Q: How does a binder grip a site where greasy strand residues lie among exposed backbone groups and charged side chains? That is the problem posed by bacterial large ribosomal subunit protein uL18.

The target: MSKKSKLYLRNKKRKRTKSSLKLGTHPRLVVYRSNIHIYAQVIDDNKSITLVAASSNDKKLSSSISKAKGKIEKSKVVGEAIGSELKSNKISQVIFDRNGYKYHGRIKALADSVRDVGIKL

The starting nanobody: EVQLVESGGGVVQPGRSLRLSCAASGFTISSYIMHWVRQAPGKGLEWIGNILTKGATYYNPSLKSLVTISRDDSTNTLYLQMNSLRAEDTAIYYCARIDYSSGNKYYWGKGTLVTVSS

Predicted starting complex, target first:
């Protein structure tokens, strides 16, 4: 994307709204995965605002992750962790963004764990 | 009634530090995600960072090394520490409470002006 295009889009956004942090109706839960780890991040509709995050690489989850028997179980641990963070921060609903991954396996396991904690997806 | 009042702005020289305060009333500040946002002259709003109910903080990557957000629960006050101030940090600074429930609700302060000038 050219520098001109990026600047034009930013300026157009700012002209359209004076309170230009585009805080939509619900934050977005975005997942990323590698062969080893799974990551989840909850972002305000303006992608520059991070609300909560959790991953299988987090030090504070290391005990639970080390006990998990496989990538599906590790995904459930991450889903439970980010779901708990959402509840404690009074976020009851998010939009699930599978980030181009198929909705099954590790991705589905994470999403199901977030639902099991009580978060509406 | 939810109210947010920012203070601590003023004229400062480049390279100096400044701490902004946001006094909250009508709610317990540690029960909500709190944000700092700024608006430079002729620019849109720029998110600085937040502090979560349990105290975790997230920052705009472009500002991460220059700012620190903290909170004093006993005085119900949010803080923004800014270091090594530059002319480009001249802006009106706002604190905000943003409720992420059905149909997001926004509570903003009046802002405090920081001018960085030699």
């Amino acid at each position: 994307m050219s520098k001109k295009s990026k600047l034009y889009l930013r300026n157009k956004k700012r002209k359209r709204t004076k309170s230009s942090l585009k805080l939509g109706t619900h934050p977005r839960l975005v997942v990323y995965r590698s062969n080893i780890h799974i990551y989840a991040q909850v972002i305000d509709d303006n992608k520059s605002i991070t609300l909560v995050a959790a991953s299988s690489n987090d030090k504070k989850l290391s005990s639970s992750i080390s006990k998990a028997k496989g990538k599906i179980e590790k995904s459930k641990v991450v889903g439970e962790a980010i779901g708990s963070e959402l509840k404690s921060n009074k976020i009851s609903q998010v939009i699930f963004d599978r980030n181009g991954y198929k909705y099954h396996g590790r991705i589905k396991a994470l999403a199901d764990s977030v639902r099991d904690v009580g978060i509406k997806l | 009634e939810v109210q947010l009042v920012e203070s601590g702005g003023g004229v400062v020289q480049p390279g100096r530090s400044l701490r902004l305060s946001c006094a909250a009333s009508g709610f317990t500040i540690s029960s909500y995600i709190m944000h700092w946002v700024r608006q430079a002259p002729g620019k849109g709003l720029e998110w600085i960072g937040n502090i979560l109910t349990k105290g975790a903080t997230y920052y705009n990557p472009s500002l991460k090394s220059l700012v620190t957000i903290s909170r004093d629960d006993s005085t119900n006050t949010l803080y923004l520490q800014m270091n090594s101030l530059r002319a480009e940090d001249t802006a009106i600074y706002y604190c905000a409470r943003i409720d992420y429930s059905s149909g997001n609700k926004y509570y903003w302060g009046k802002g405090t002006l920081v001018t960085v000038s030699s």

A: It must cover nonpolar surface while finding partners for the polar groups it buries. Whether each mutation helps, harms or preserves binding is computed rather than measured, as are all structures. Numbering is sequential along each chain, and residues are the binder's unless marked as the target's.

Q: Would you expect S31Q in CDR1 with L52H in CDR2 to destabilise the complex?

A: Yes, severely, by prediction. Ser31 only grazes target Lys90, whereas Leu52 rests against target Leu51, Val52 and Asn89. A polar ring may suit that partly greasy patch poorly, but the candidate has no reliable pose to show it.

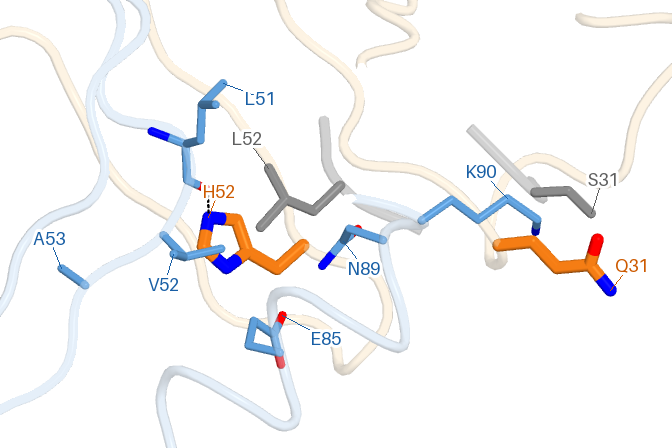
S31Q and L52H near target Leu51, Val52, Asn89 and Lys90, with old side chains gray, new ones orange and target residues blue. Dashes in these pictures mark polar contacts in a single prediction; the text counts only contacts that most of the models share.

Q: How would L52E with I98M change engagement with the target?

A: Predicted engagement weakens greatly, leaving no dependable pose. Ile98 in CDR3 has no lasting contact to lose, so suspicion falls on placing a charge beside target Leu51 and Val52.

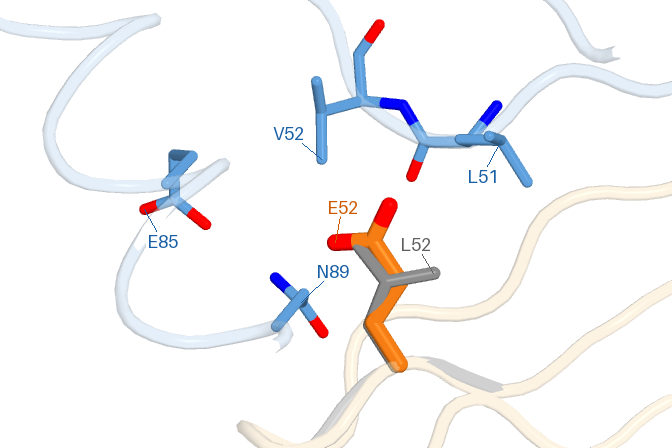
L52E laid onto the earlier pose, beside target Leu51, Val52, Glu85 and Asn89.

Q: Good or bad for binding: I33V with S102M?

A: Bad, in the prediction. Ile33 in CDR1 leans on target Asn89, while Ser102 in CDR3 has no steady partner. Valine may be too short, but the pose is uncertain and either mutation could be responsible.

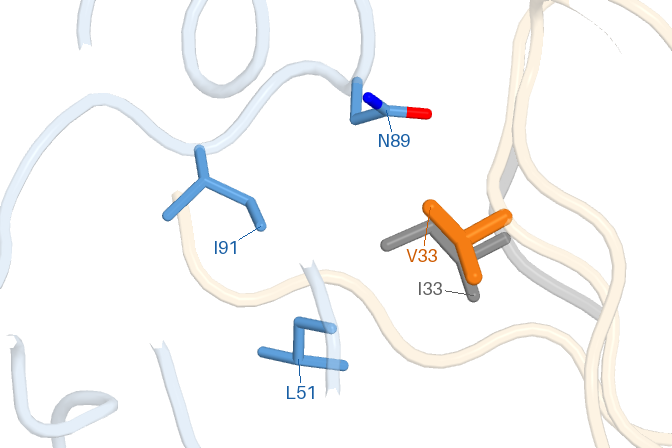
I33V near target Leu51, Asn89 and Ile91.

Q: Is I33Q with Y58T a stronger binder than the running best, or a weaker one?

A: Much weaker, as modelled, with no trustworthy pose. Besides altering the contact with target Asn89, it removes CDR2's Tyr58, which covers target Thr50 and Val52 and hydrogen-bonds to the backbone of target Ala53.

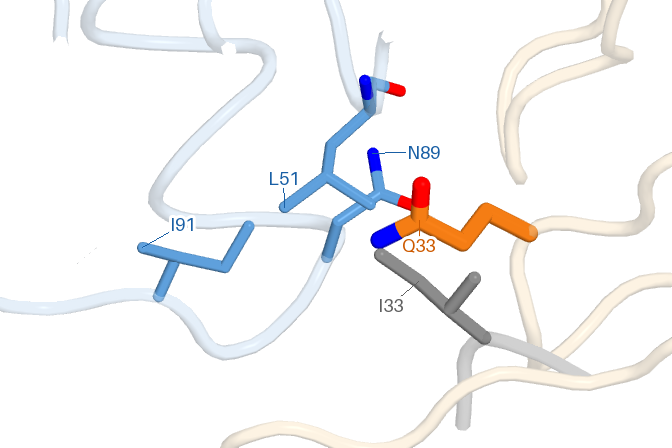
I33Q near target Leu51, Asn89 and Ile91.

Q: Rank Y58V with S101N against the running best.

A: They look equivalent computationally, so the starting design stays. Val58 keeps only the contact with target Thr50, and Asn104 leaves target Thr25. Previously unengaged, position 101 now hydrogen-bonds to target Ser92 and the backbone of target Lys90, perhaps offsetting those losses.

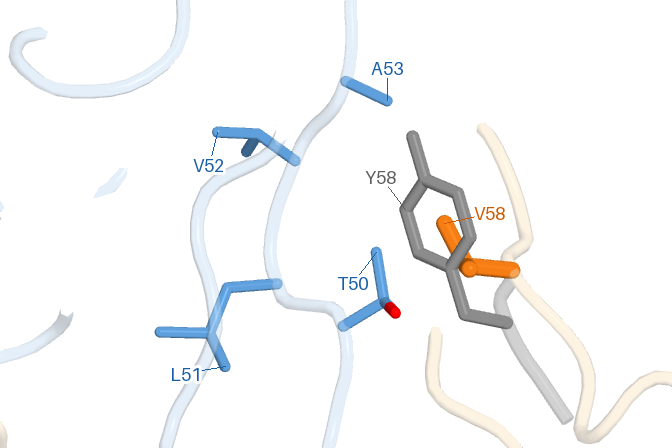
Y58V beside target Thr50 through Ala53.

Q: Would you expect Y32E to destabilise the complex?

A: Yes, that is the prediction. Tyr32 in CDR1 lies against target Lys90. Glutamate could in principle pair with lysine, but no convincing pose emerges, suggesting that the ring's packing matters more.

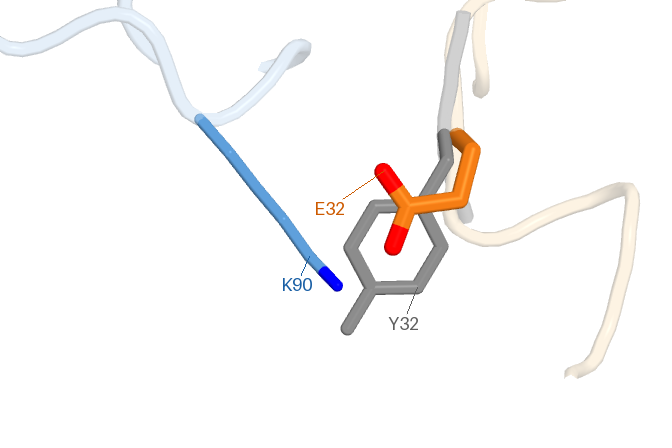
Y32E beside target Lys90.

Q: How would G103F with N104K, both in CDR3, change engagement?

A: Predicted engagement strengthens, and this becomes the running best. Asn104 touches target Gly24 and Thr25, hydrogen-bonding to the glycine's backbone; Lys104 instead forms a salt bridge with target Asp44. Position 103 only brushes target Thr25 either way, so the charge pair is the likelier explanation, although the mutations arrive together.

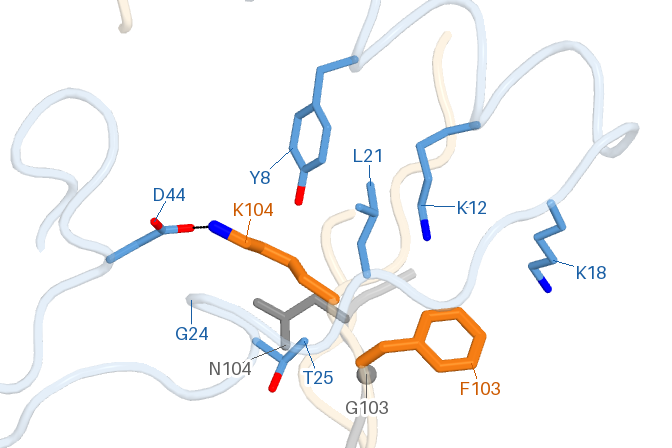
G103F and N104K near target Gly24, Thr25 and Asp44, with the old binder laid onto the new pose.

Q: Good or bad: K54R with Y100F?

A: Very bad, as computed, and the pose is unresolved. Lys54 in CDR2 hydrogen-bonds to target Ser88. Tyr100 in CDR3 nestles among target Pro27, Asp44, Leu51 and Ile91, hydrogen-bonding to the aspartate. Phenylalanine lacks the hydroxyl for that bond, a plausible but unisolated cause.

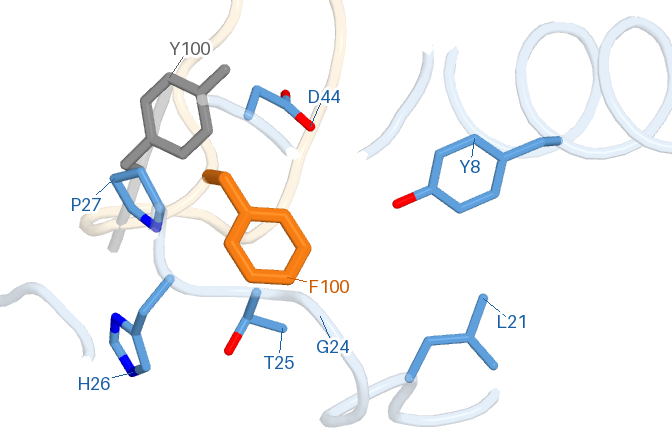
Y100F laid onto the earlier pose, near target Pro27 and Asp44.

Q: Which describes L52G: a stronger binder or a weaker one?

A: Stronger, by prediction, and it is carried forward. Glycine gives up leucine's packing and merely skims target Asn89. However, Thr53 gains packing and a hydrogen bond with target Ser88, while Lys54 trades its bond to that serine for a salt bridge with target Glu85. Less bulk may let CDR2 settle more favorably.

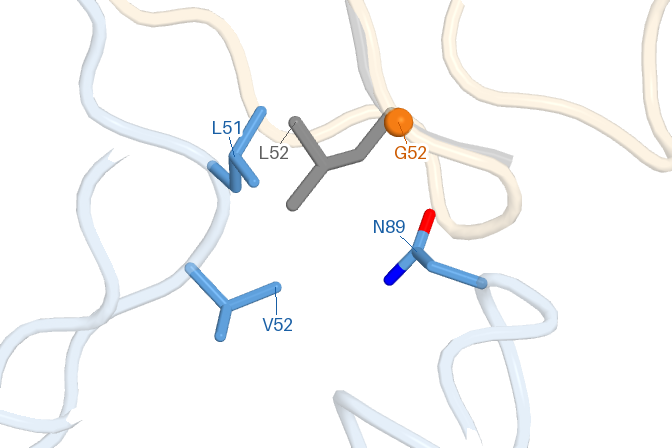
L52G near target Leu51, Val52 and Asn89.

Q: Rank K54N with Y58Q against the running best.

A: The running best is expected to bind far more strongly. The candidate, which cannot be placed reliably, lacks both the charge that pairs with target Glu85 and the ring spanning target Thr50 through Ala53.

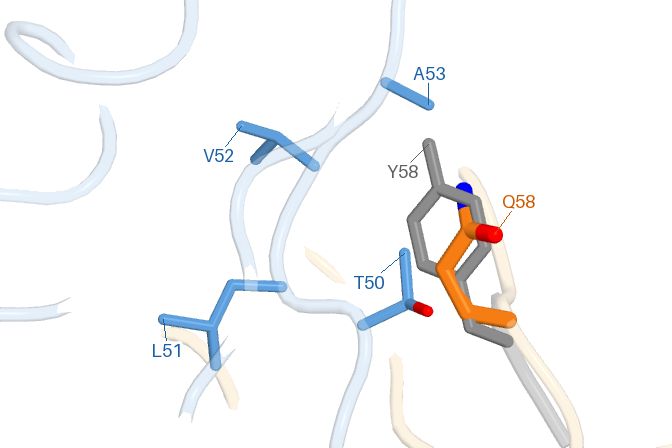
Y58Q beside target Thr50 through Ala53.

Q: Would Y58N alone destabilise the complex?

A: Yes, modelled stability falls. Asparagine touches target Thr50 and bonds to the target backbone at Leu51 instead of Ala53. It loses the packing along the strand, suggesting that a hydrogen bond cannot replace the ring's broad surface.

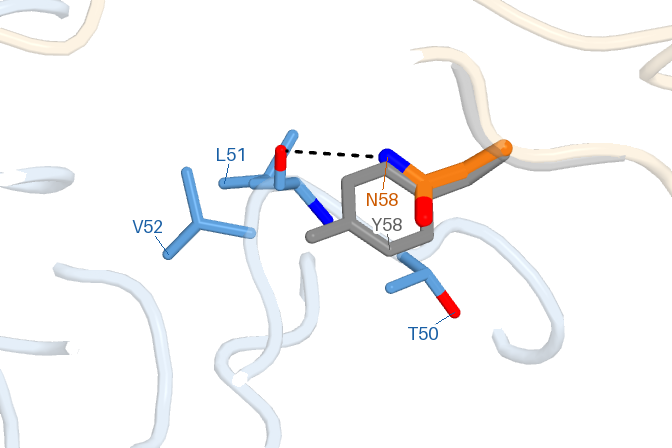
Y58N near target Thr50, Leu51 and Val52, with the old binder laid onto the new pose.

Q: How would K104I change engagement?

A: It is predicted to weaken sharply. Isoleucine rests on target Thr25, and the salt bridge to target Asp44 disappears. With Phe103 still present, this supports a contribution from the lysine itself.

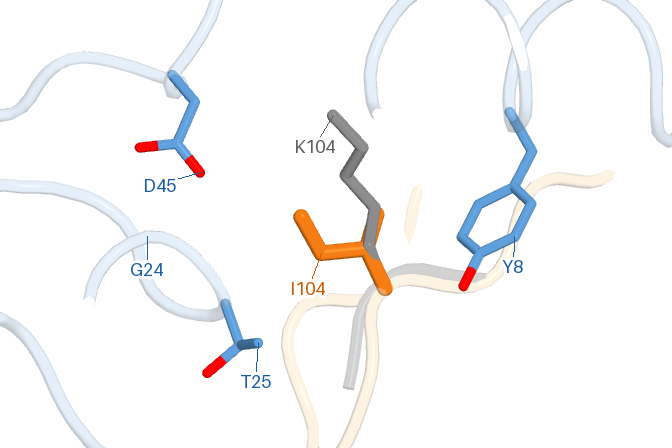
K104I near target Gly24 and Thr25, with the old binder laid onto the new pose.

Q: Good or bad: T53V with K54R?

A: Good, as computed, and both join the running best. Val53 loses threonine's side-chain hydrogen bonds but still sits against target Ser88 and Asn89, its backbone bonded to the latter. Arg54 keeps the bridge to target Glu85 and adds hydrogen bonds to target Ser84 and Ser88, as its several donors allow. Ser31's backbone also gains a bond to target Lys90. Neither mutation can take sole credit.

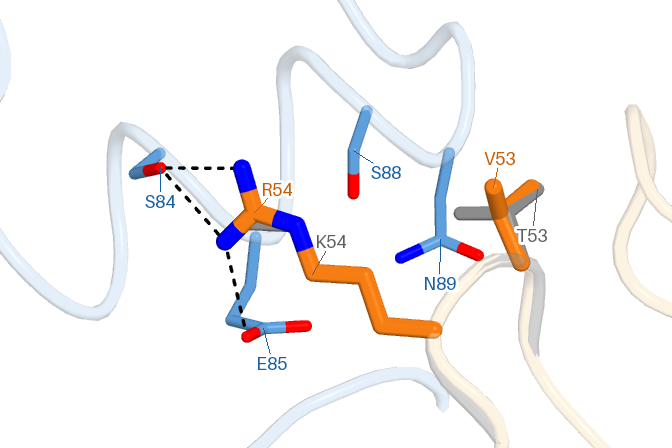
T53V and K54R near target Ser84, Glu85, Ser88 and Asn89, with the old binder laid onto the new pose.

Q: Is the R54S candidate stronger or weaker?

A: Far weaker, in the prediction. Arginine's network on the target helix is gone, and the binder adopts a different pose, with Ser54 bonded to target Ser64. Serine presumably lacks the reach and charge to hold the earlier arrangement.

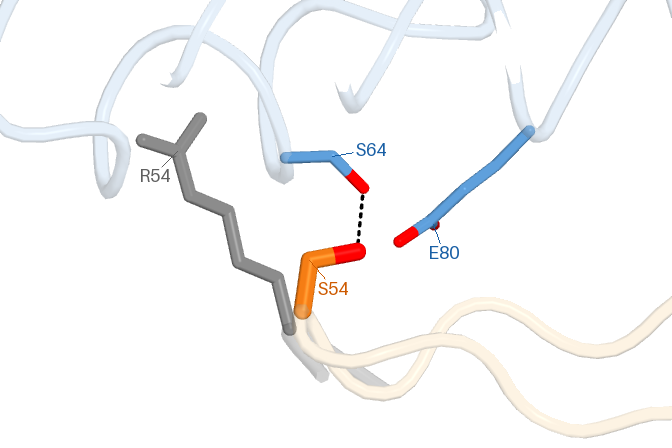
R54S near target Ser64 and Glu80, with the old binder laid onto the new pose.

Q: Rank K104I against the running best, now that it carries Val53 and Arg54.

A: The running best has the stronger predicted binding. The bridge to target Asp44 is again lost, the pose shifts, and isoleucine only grazes the nearby target loops.

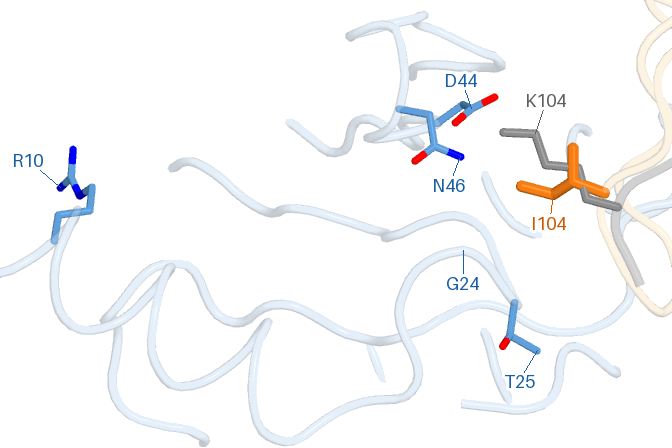
K104I near target Gly24, Thr25, Asp44 and Asn46.

Q: Would you expect G52L to destabilise the complex?

A: Yes, computed stability drops. Leucine regains its contacts with target Leu51, Val52 and Asn89, but the pose shifts and Ile33 loses target Leu51. Extra packing at one position can apparently spoil the fit elsewhere.

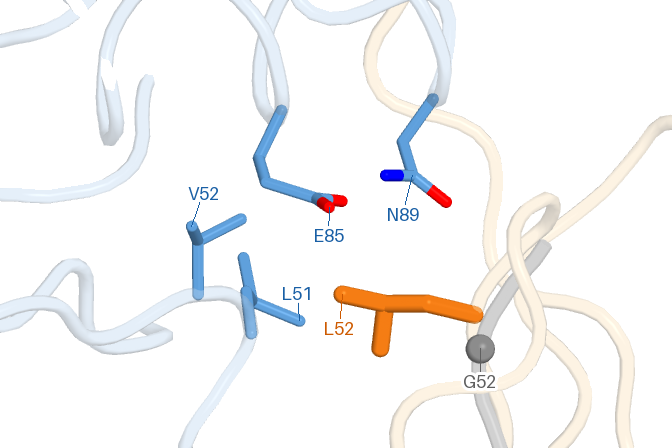
G52L near target Leu51, Val52, Glu85 and Asn89.

Q: How would Y100E change engagement?

A: Modelled engagement weakens drastically, with no credible pose. The ring that covers target Pro27 and Leu51 is gone, and a negative charge replaces the donor to target Asp44, probably repelling it.

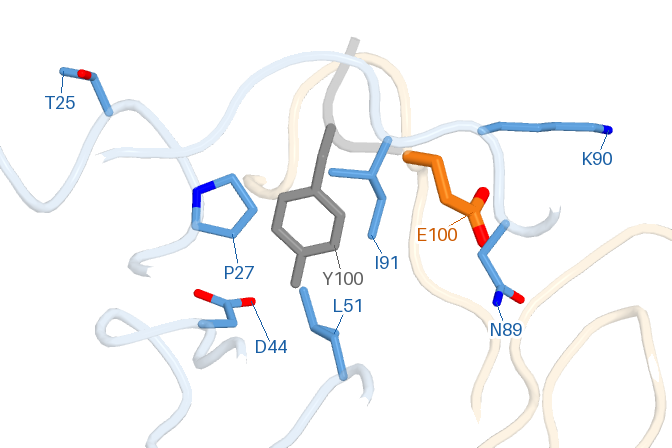
Y100E near target Pro27, Asp44, Leu51 and Ile91.

Q: Good or bad: Y100F with K104I?

A: Very bad, by prediction. Phe100 retains nonpolar packing, but both positions lose their bonds to target Asp44. In the shifted pose Tyr106 picks up that aspartate, while Tyr32 and Tyr58 lose contacts. The drop exceeds that of K104I alone in this design, suggesting that Tyr100's hydroxyl matters.

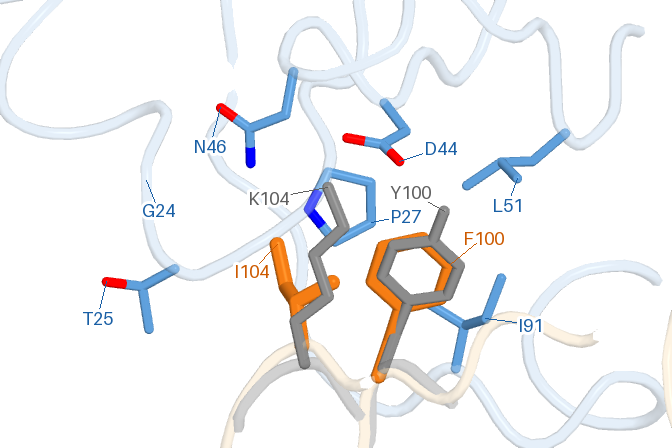
Y100F and K104I near target Pro27, Asp44, Leu51 and Ile91.

Q: Stronger or weaker: G52L with K104I?

A: Much weaker, as modelled. The pose shifts, Leu52 meets target Val52, Glu85 and Asn89, and Ile33 leaves target Leu51. Ile104 cannot bridge to target Asp44. The two penalties seem to accumulate.

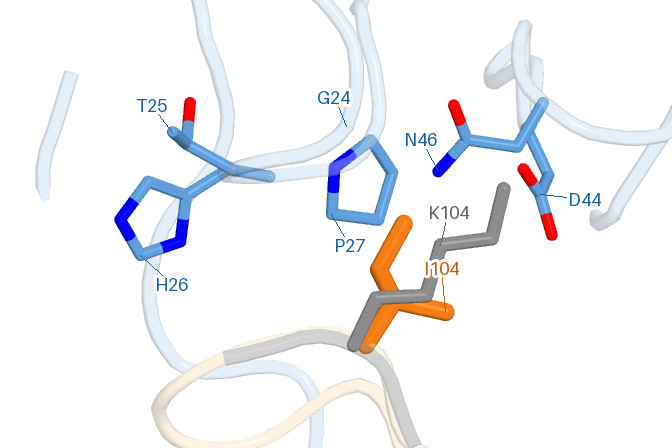
K104I near target Gly24, Thr25, Asp44 and Asn46, with the old binder laid onto the new pose.

Q: Which design is best overall?

A: The one carrying L52G, T53V, K54R, G103F and N104K. It is predicted to bind far better than the start, with a confidently modelled interface.

Its sequence: EVQLVESGGGVVQPGRSLRLSCAASGFTISSYIMHWVRQAPGKGLEWIGNIGVRGATYYNPSLKSLVTISRDDSTNTLYLQMNSLRAEDTAIYYCARIDYSSFKKYYWGKGTLVTVSS

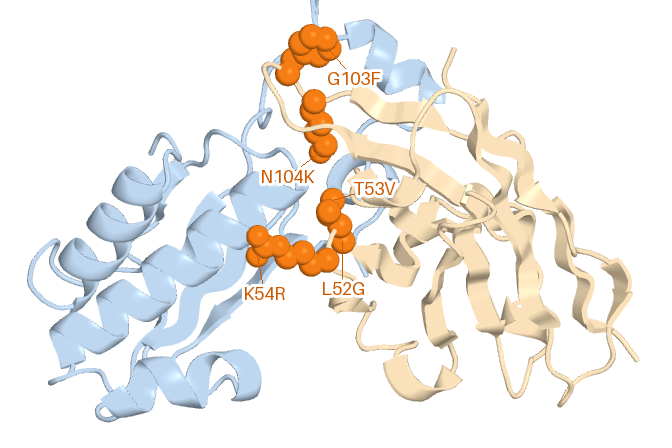
The whole final complex, with the target pale blue, the binder pale orange and side chains that differ from the start as orange spheres.

Q: What does this target want from a binder?

A: The predictions favor positive side chains at two acidic spots: Lys104 at target Asp44, and Arg54 at target Glu85 and the nearby serines. They favor tyrosines that both pack and hydrogen-bond, with Tyr58 along the target strand and Tyr100 at target Pro27, Asp44 and Leu51.

Tyr32, Ile33 and Val53 add packing around target Ser88 through Lys90, and tiny Gly52 appears to give its neighbours room. Trp47 and Asn50 meet target Ile49 and Thr50, though no candidate tests them, and Phe103 has no established benefit of its own.

The predictions argue against bulk at 52, glutamate in place of the rings at 32 or 100, a small polar residue at 54 or 58, and trading the charge at 104 for a greasy side chain.